# Fitting a helical minibinder to PurS

Exposed loops pose a mixed chemical problem: their hydrophobic side chains lie beside charges and backbone groups that water already satisfies. A binder that covers one kind of group must also accommodate the other. Such loops form much of this site on PurS, a subunit of bacterial phosphoribosylformylglycinamidine synthase.

Target sequence: MPKVTVLVRLKASLDDAQGRVVERALRQLGFESVHKVRIGKLIELWLDDMLSPDQARQQAEQMCRQLLANPVVEEFEVRVG

Starting minibinder, 68 residues: GEEPLEISEEERRLLREGAGEAIVEEFERSFRLLREQGPSMPEEERREAEESARRRFRIFMRAVRAAQ

Folding the sequences together gives this model.
Amino acid sequence: MPKVTVLVRLKASLDDAQGRVVERALRQLGFESVHKVRIGKLIELWLDDMLSPDQARQQAEQMCRQLLANPVVEEFEVRVG
Amino acid sequence: GEEPLEISEEERRLLREGAGEAIVEEFERSFRLLREQGPSMPEEERREAEESARRRFRIFMRAVRAAQ
């Protein structure tokens, strides 16, 4: 059962308010070297064994475009295996 | 007519009960981002982002309601 890992995050041009709050919290704890924090999603999928790695990647990319991400404001990375 | 980019109290309750608080917070964050940053986008890009967000939300709500 092939595993596919999906990483979804806001495009760099968009402000990440959650990331800004985490950045401030880390600096309050003394981690002053933190320049920027951005927070995204990790989604793991287990797909049908009949799919080749290329087929699994292509299907997961379509899942991202249709459901797992908003492709206008987010980018995604698909890793097979 | 455009649907508002907000989760109603009833939708929030159903989504939380069926999928959990973390999913509710994710959709609330997504809608808030579009409300706050959408006006600074090109108009067509904003419309596409909002339509995509509404479609994804409707798919989730349909799944939650079907599980009742």

All structures and binding outcomes here are computed, not measured. Each design is made from the best so far, the incumbent, and compared with it.

## The rim near target Val72 and Val73

Met41Leu changes a binder loop residue that grazes target Leu14 and Val73. Predicted binding is unchanged, and the starting design stays. Leucine grazes only Val73, suggesting a peripheral position.

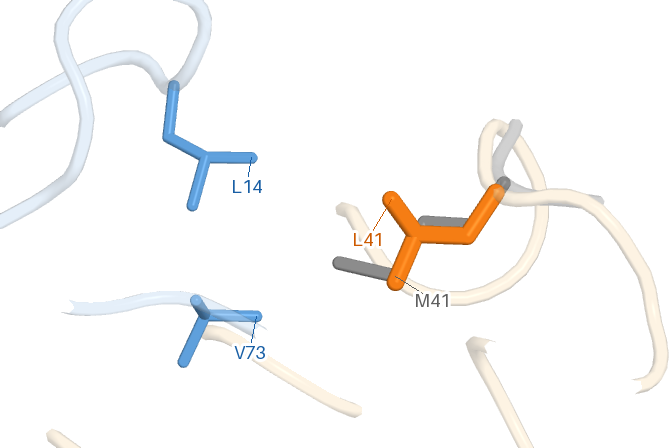
Met41Leu, with the old side chain gray, the new one orange, and target Leu14 and Val73 blue. In every panel, a dashed line is a polar contact in that particular model; only those that persist from model to model count as bonds in the text.

Glu48Trp replaces a helix 3 glutamate that just reaches target Val72. The calculation disfavors it. Tryptophan finds no well-defined placement, so contacts cannot explain the loss.

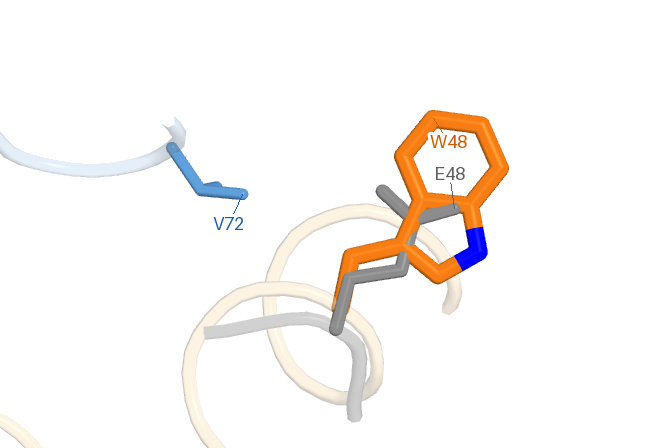
Glu48Trp beside target Val72.

## The face of helix 2

Glu26Asp/Ser30Gln shortens a glutamate that forms a salt bridge with target Lys41 and lengthens a serine with no stable partner. Predicted affinity increases, and this design becomes the incumbent.

Asp26 keeps the salt bridge, while Gln30 rests against target Asn70 and hydrogen-bonds to it and Glu74. Binder Arg29 also gains a salt bridge to target Asp16 and a hydrogen bond to the Ile39 backbone. The wider polar network probably helps, but neither mutation can be credited alone.

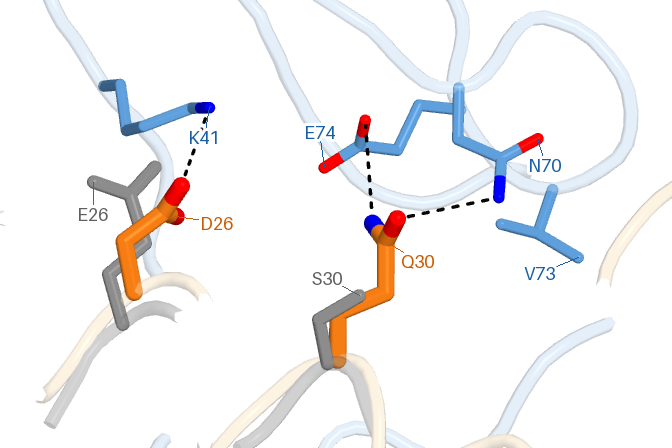
Glu26Asp/Ser30Gln with target Lys41, Asn70, Val73 and Glu74.

Leu33Phe enlarges a side chain lying against target Leu10. Predicted binding is reduced. The ring reaches target Leu10, Leu14 and Val73, but binder Arg29 loses both new interactions and binder Gln37 loses its hydrogen bond to the target backbone. The added bulk may displace these polar neighbors.

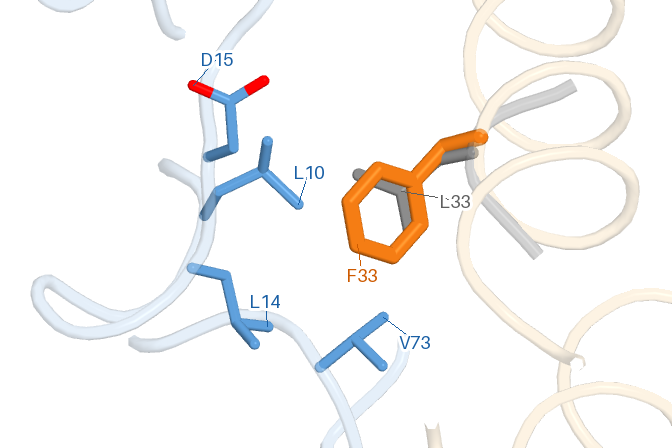
Leu33Phe with target Leu10, Leu14, Asp15 and Val73.

Gln37Asn shortens the amide side chain that contacts target Asp15 and hydrogen-bonds to its backbone. By the model, this design is less likely to bind. Asparagine keeps the bond and adds contact with target Leu14, while binder Arg56 leaves target Ala69. Perhaps the shorter reach forces a shift elsewhere.

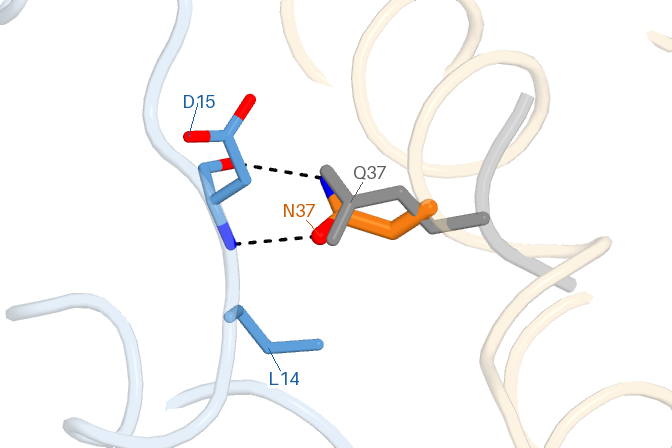
Gln37Asn beside target Leu14 and Asp15.

## Polar groups of the target loops

Arg56Gln removes a helix 3 charge near target Lys41, which is also positive. The arginine contacts target Leu67, Ala69 and Asn70 and hydrogen-bonds to the Leu67 backbone. The mutation is predicted to destabilize the complex. Glutamine still touches Leu67 but bonds to the Ala69 backbone, and binder Gln30 loses its bond to target Glu74. Any relief of repulsion apparently fails to pay for this rearrangement.

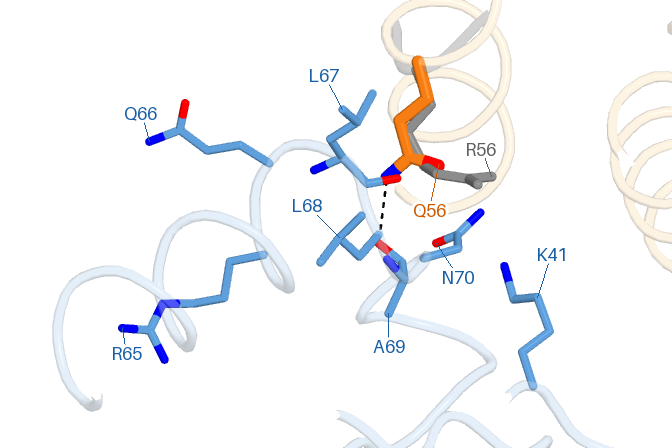
Arg56Gln with target Lys41 and Arg65 through Asn70.

Gln37Phe puts a ring in place of the amide bonded to the target Asp15 backbone. Predicted affinity decreases sharply. Phenylalanine leans on target Leu14 and abandons Asp15. Its inability to make the hydrogen bond may explain why it costs more than asparagine.

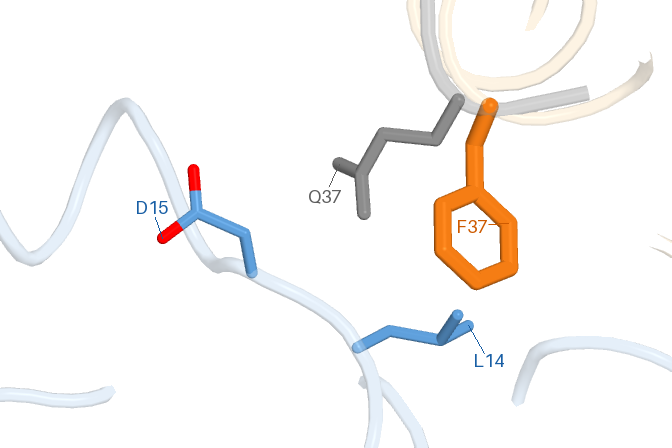
Gln37Phe beside target Leu14 and Asp15.

Ser52Asn alters a helix 3 serine hydrogen-bonded to target Asn70. The calculation favors it, and it joins the incumbent. Asparagine keeps the bond and also nestles against Asn70, while binder Met41 and Glu48 settle against target Val73 and Val72, respectively. The larger polar group seems to fit this loop more closely.

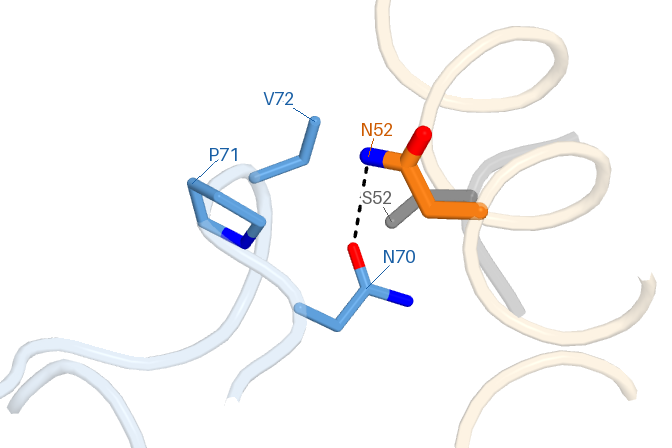
Ser52Asn with target Asn70, Pro71 and Val72.

Arg56Lys exchanges the arginine that contacts target Leu67 and its backbone for another cation. Predicted binding is about the same, so arginine stays. Lysine keeps the Leu67 contact without the hydrogen bond. Set beside glutamine, this suggests that length or positive charge matters more than that bond.

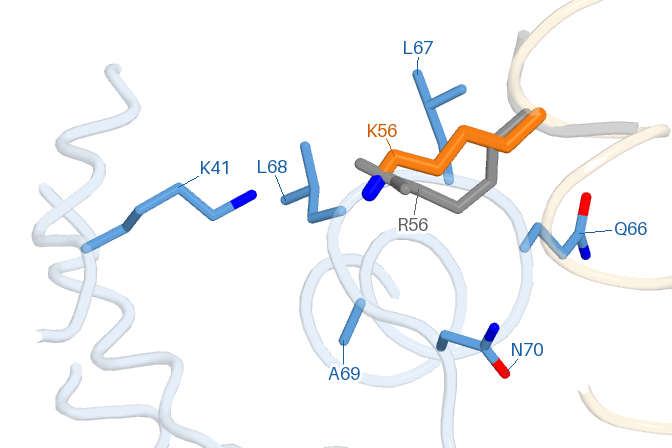
Arg56Lys with target Lys41 and Gln66 through Asn70.

## The binder surface outside the contact

Arg13Glu reverses a charge on helix 1, at a position with no persistent target contact. Predicted affinity holds level, and the mutation is not kept. Glutamate also finds no partner, probably because it is too distant.

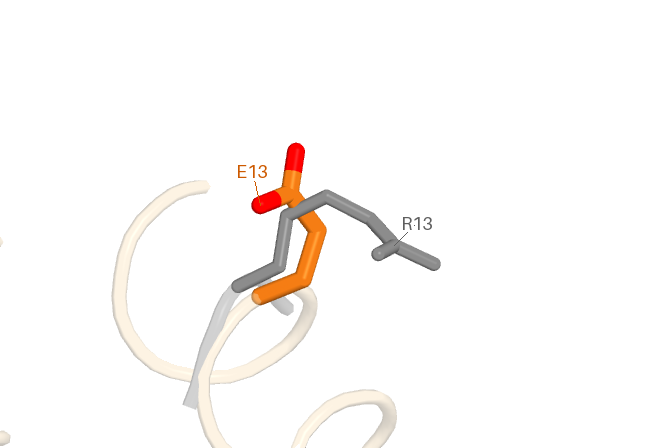
Arg13Glu, with no target residue close enough to draw.

Ser40Ala removes a helix 2 hydroxyl that does not engage the target. The calculation has no preference, and the incumbent stands. Alanine is equally uninvolved, which likely accounts for the result.

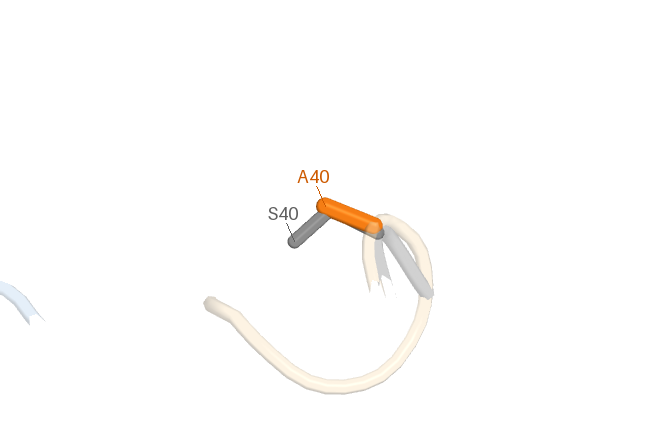
Ser40Ala, with no target residue within drawing range.

## Around target Leu10

Arg29Tyr/Ala49Phe places rings on both contact helices. Binder Arg29 forms a salt bridge with target Asp16 and hydrogen-bonds to Gln18 and the Ile39 backbone. Binder Ala49 touches target Val72 and bonds through its own backbone to Asn70. The pair is strongly disfavored by the calculation.

Tyr29 lies against target Leu10 and Gln18 but makes none of arginine's polar bonds. Phe49 adds packing with target Asn70 and Val73, while binder Asp26, Gln30 and Leu33 each lose some. Lost polar bonds, crowding or both could be responsible.

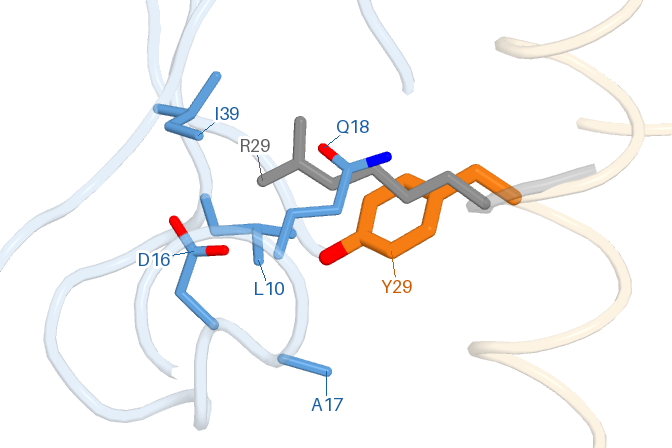
Arg29Tyr with target Leu10, Asp16, Ala17, Gln18 and Ile39.

Leu33Ile moves the branch point of a side chain now touching target Leu10 and Val73. Predicted binding is unchanged, and leucine is retained. Isoleucine holds only Leu10, while binder Gln37 gains contact with target Leu14. An aliphatic group of this size appears sufficient.

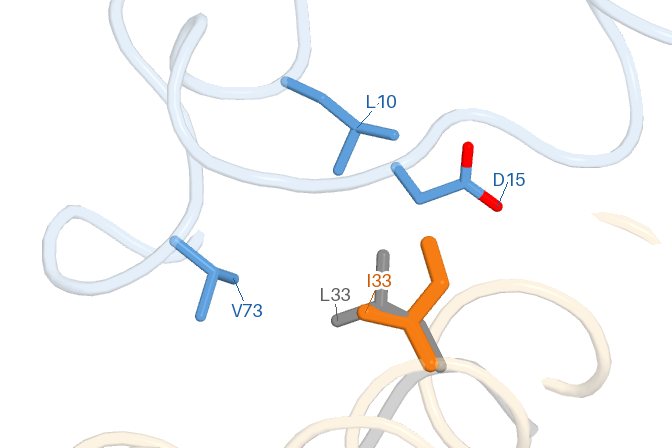
Leu33Ile with target Leu10, Asp15 and Val73.

Leu33Asn/Phe60Leu makes that same leucine polar and replaces a helix 3 ring resting on target Leu67. The model finds this design far less likely to bind. Asn33 only skims target Leu10, Leu60 has no lasting contact, and binder Arg29 and Gln30 lose polar bonds. Weaker hydrophobic support may loosen the network, although neither mutation is tested alone.

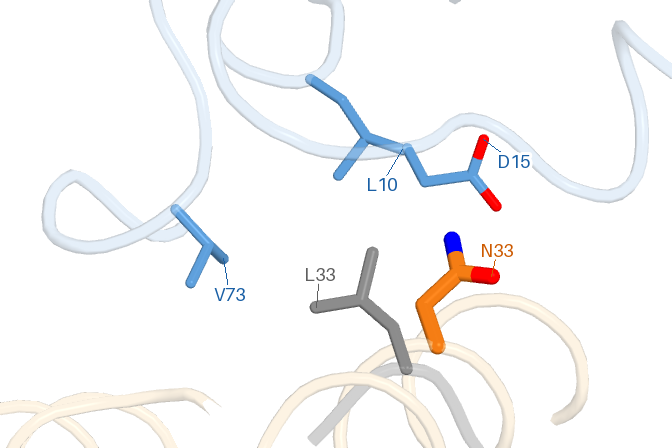
Leu33Asn with target Leu10, Asp15 and Val73.

## Along helix 3

Glu45Arg reverses a charge that brushes target Val72. Predicted affinity is essentially the same, so glutamate remains. Arginine brushes the same residue, and neither charge seems to have a partner.

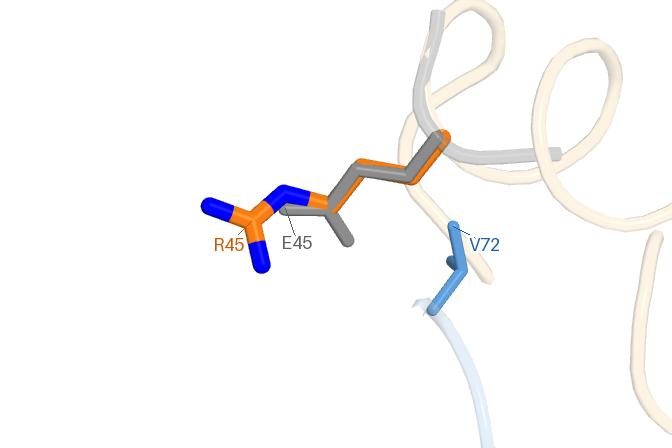
Glu45Arg beside target Val72.

Phe60Met trades the ring on target Leu67 for a flexible thioether. It is predicted to stabilize the complex and is carried forward. Methionine makes no consistent target contact, but binder Arg56 gains packing against target Ala69 and Asn70. The benefit may be indirect, with methionine letting its neighbor settle. Leucine here also accompanies new Arg56 contacts, though Leu33Asn could mask any benefit.

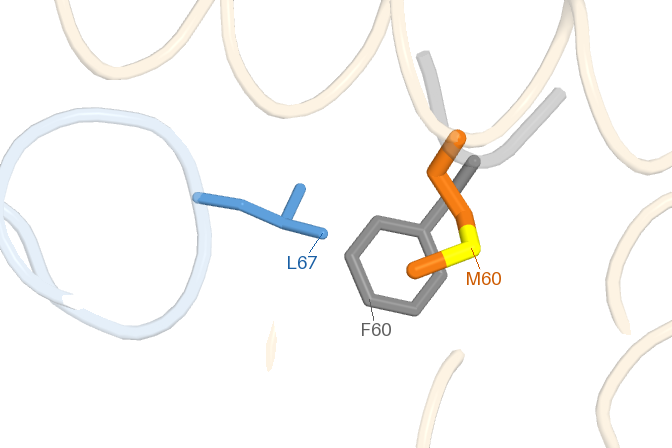
Phe60Met beside target Leu67.

Glu50Ile puts a hydrophobic group where glutamate has no regular target partner. Predicted binding is unchanged, and the incumbent is kept. Isoleucine likewise stays out of the interface. Binder Arg55 gains a hydrogen bond to the target Arg65 backbone, with no evident benefit.

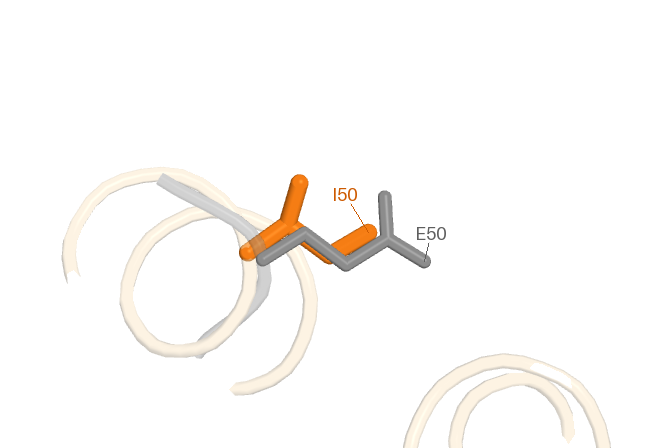
Glu50Ile, with no target residue near enough to show.

## The assembled interface

The best design is Glu26Asp/Ser30Gln/Ser52Asn/Phe60Met. The calculation strongly favors it over the start, and its interface is modelled with confidence.

Final sequence: GEEPLEISEEERRLLREGAGEAIVEDFERQFRLLREQGPSMPEEERREAEENARRRFRIMMRAVRAAQ

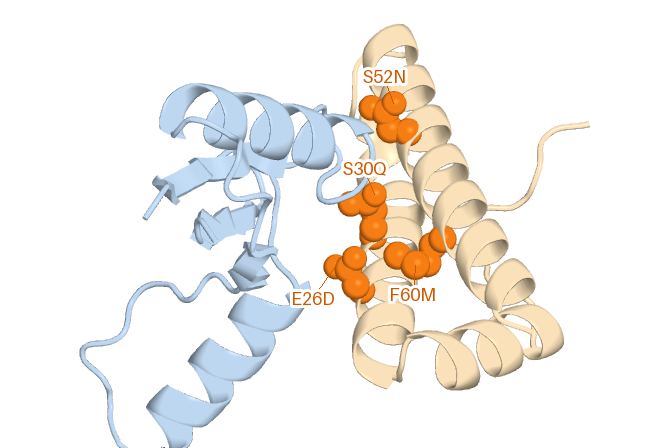
The final complex, with the target pale blue, the binder pale orange and the mutated side chains as orange spheres.

On helix 2, the predictions favor a polar network around a medium-sized aliphatic residue, leucine or isoleucine at position 33, which covers target Leu10. Binder Asp26 pairs with target Lys41, Arg29 with target Asp16, Gln18 and Ile39, and Gln30 with target Asn70 and Glu74. At position 37, glutamine best suits the target Asp15 backbone.

On helix 3, they favor Asn52 against target Asn70, a long cation at position 56 beside target Leu67, and methionine over phenylalanine at 60. Binder Ala49 and Ile59 cover target Val72 and Leu67, though their separate contributions are untested. Binder positions 13, 40, 41, 45 and 50 tolerate the substitutions tried.

The predictions argue against aromatic residues at binder positions 33, 37 and 48, asparagine at 37, glutamine at 56, and the pairs Arg29Tyr/Ala49Phe and Leu33Asn/Phe60Leu. Above all, they disfavor hydrophobic contact gained at the expense of the polar network.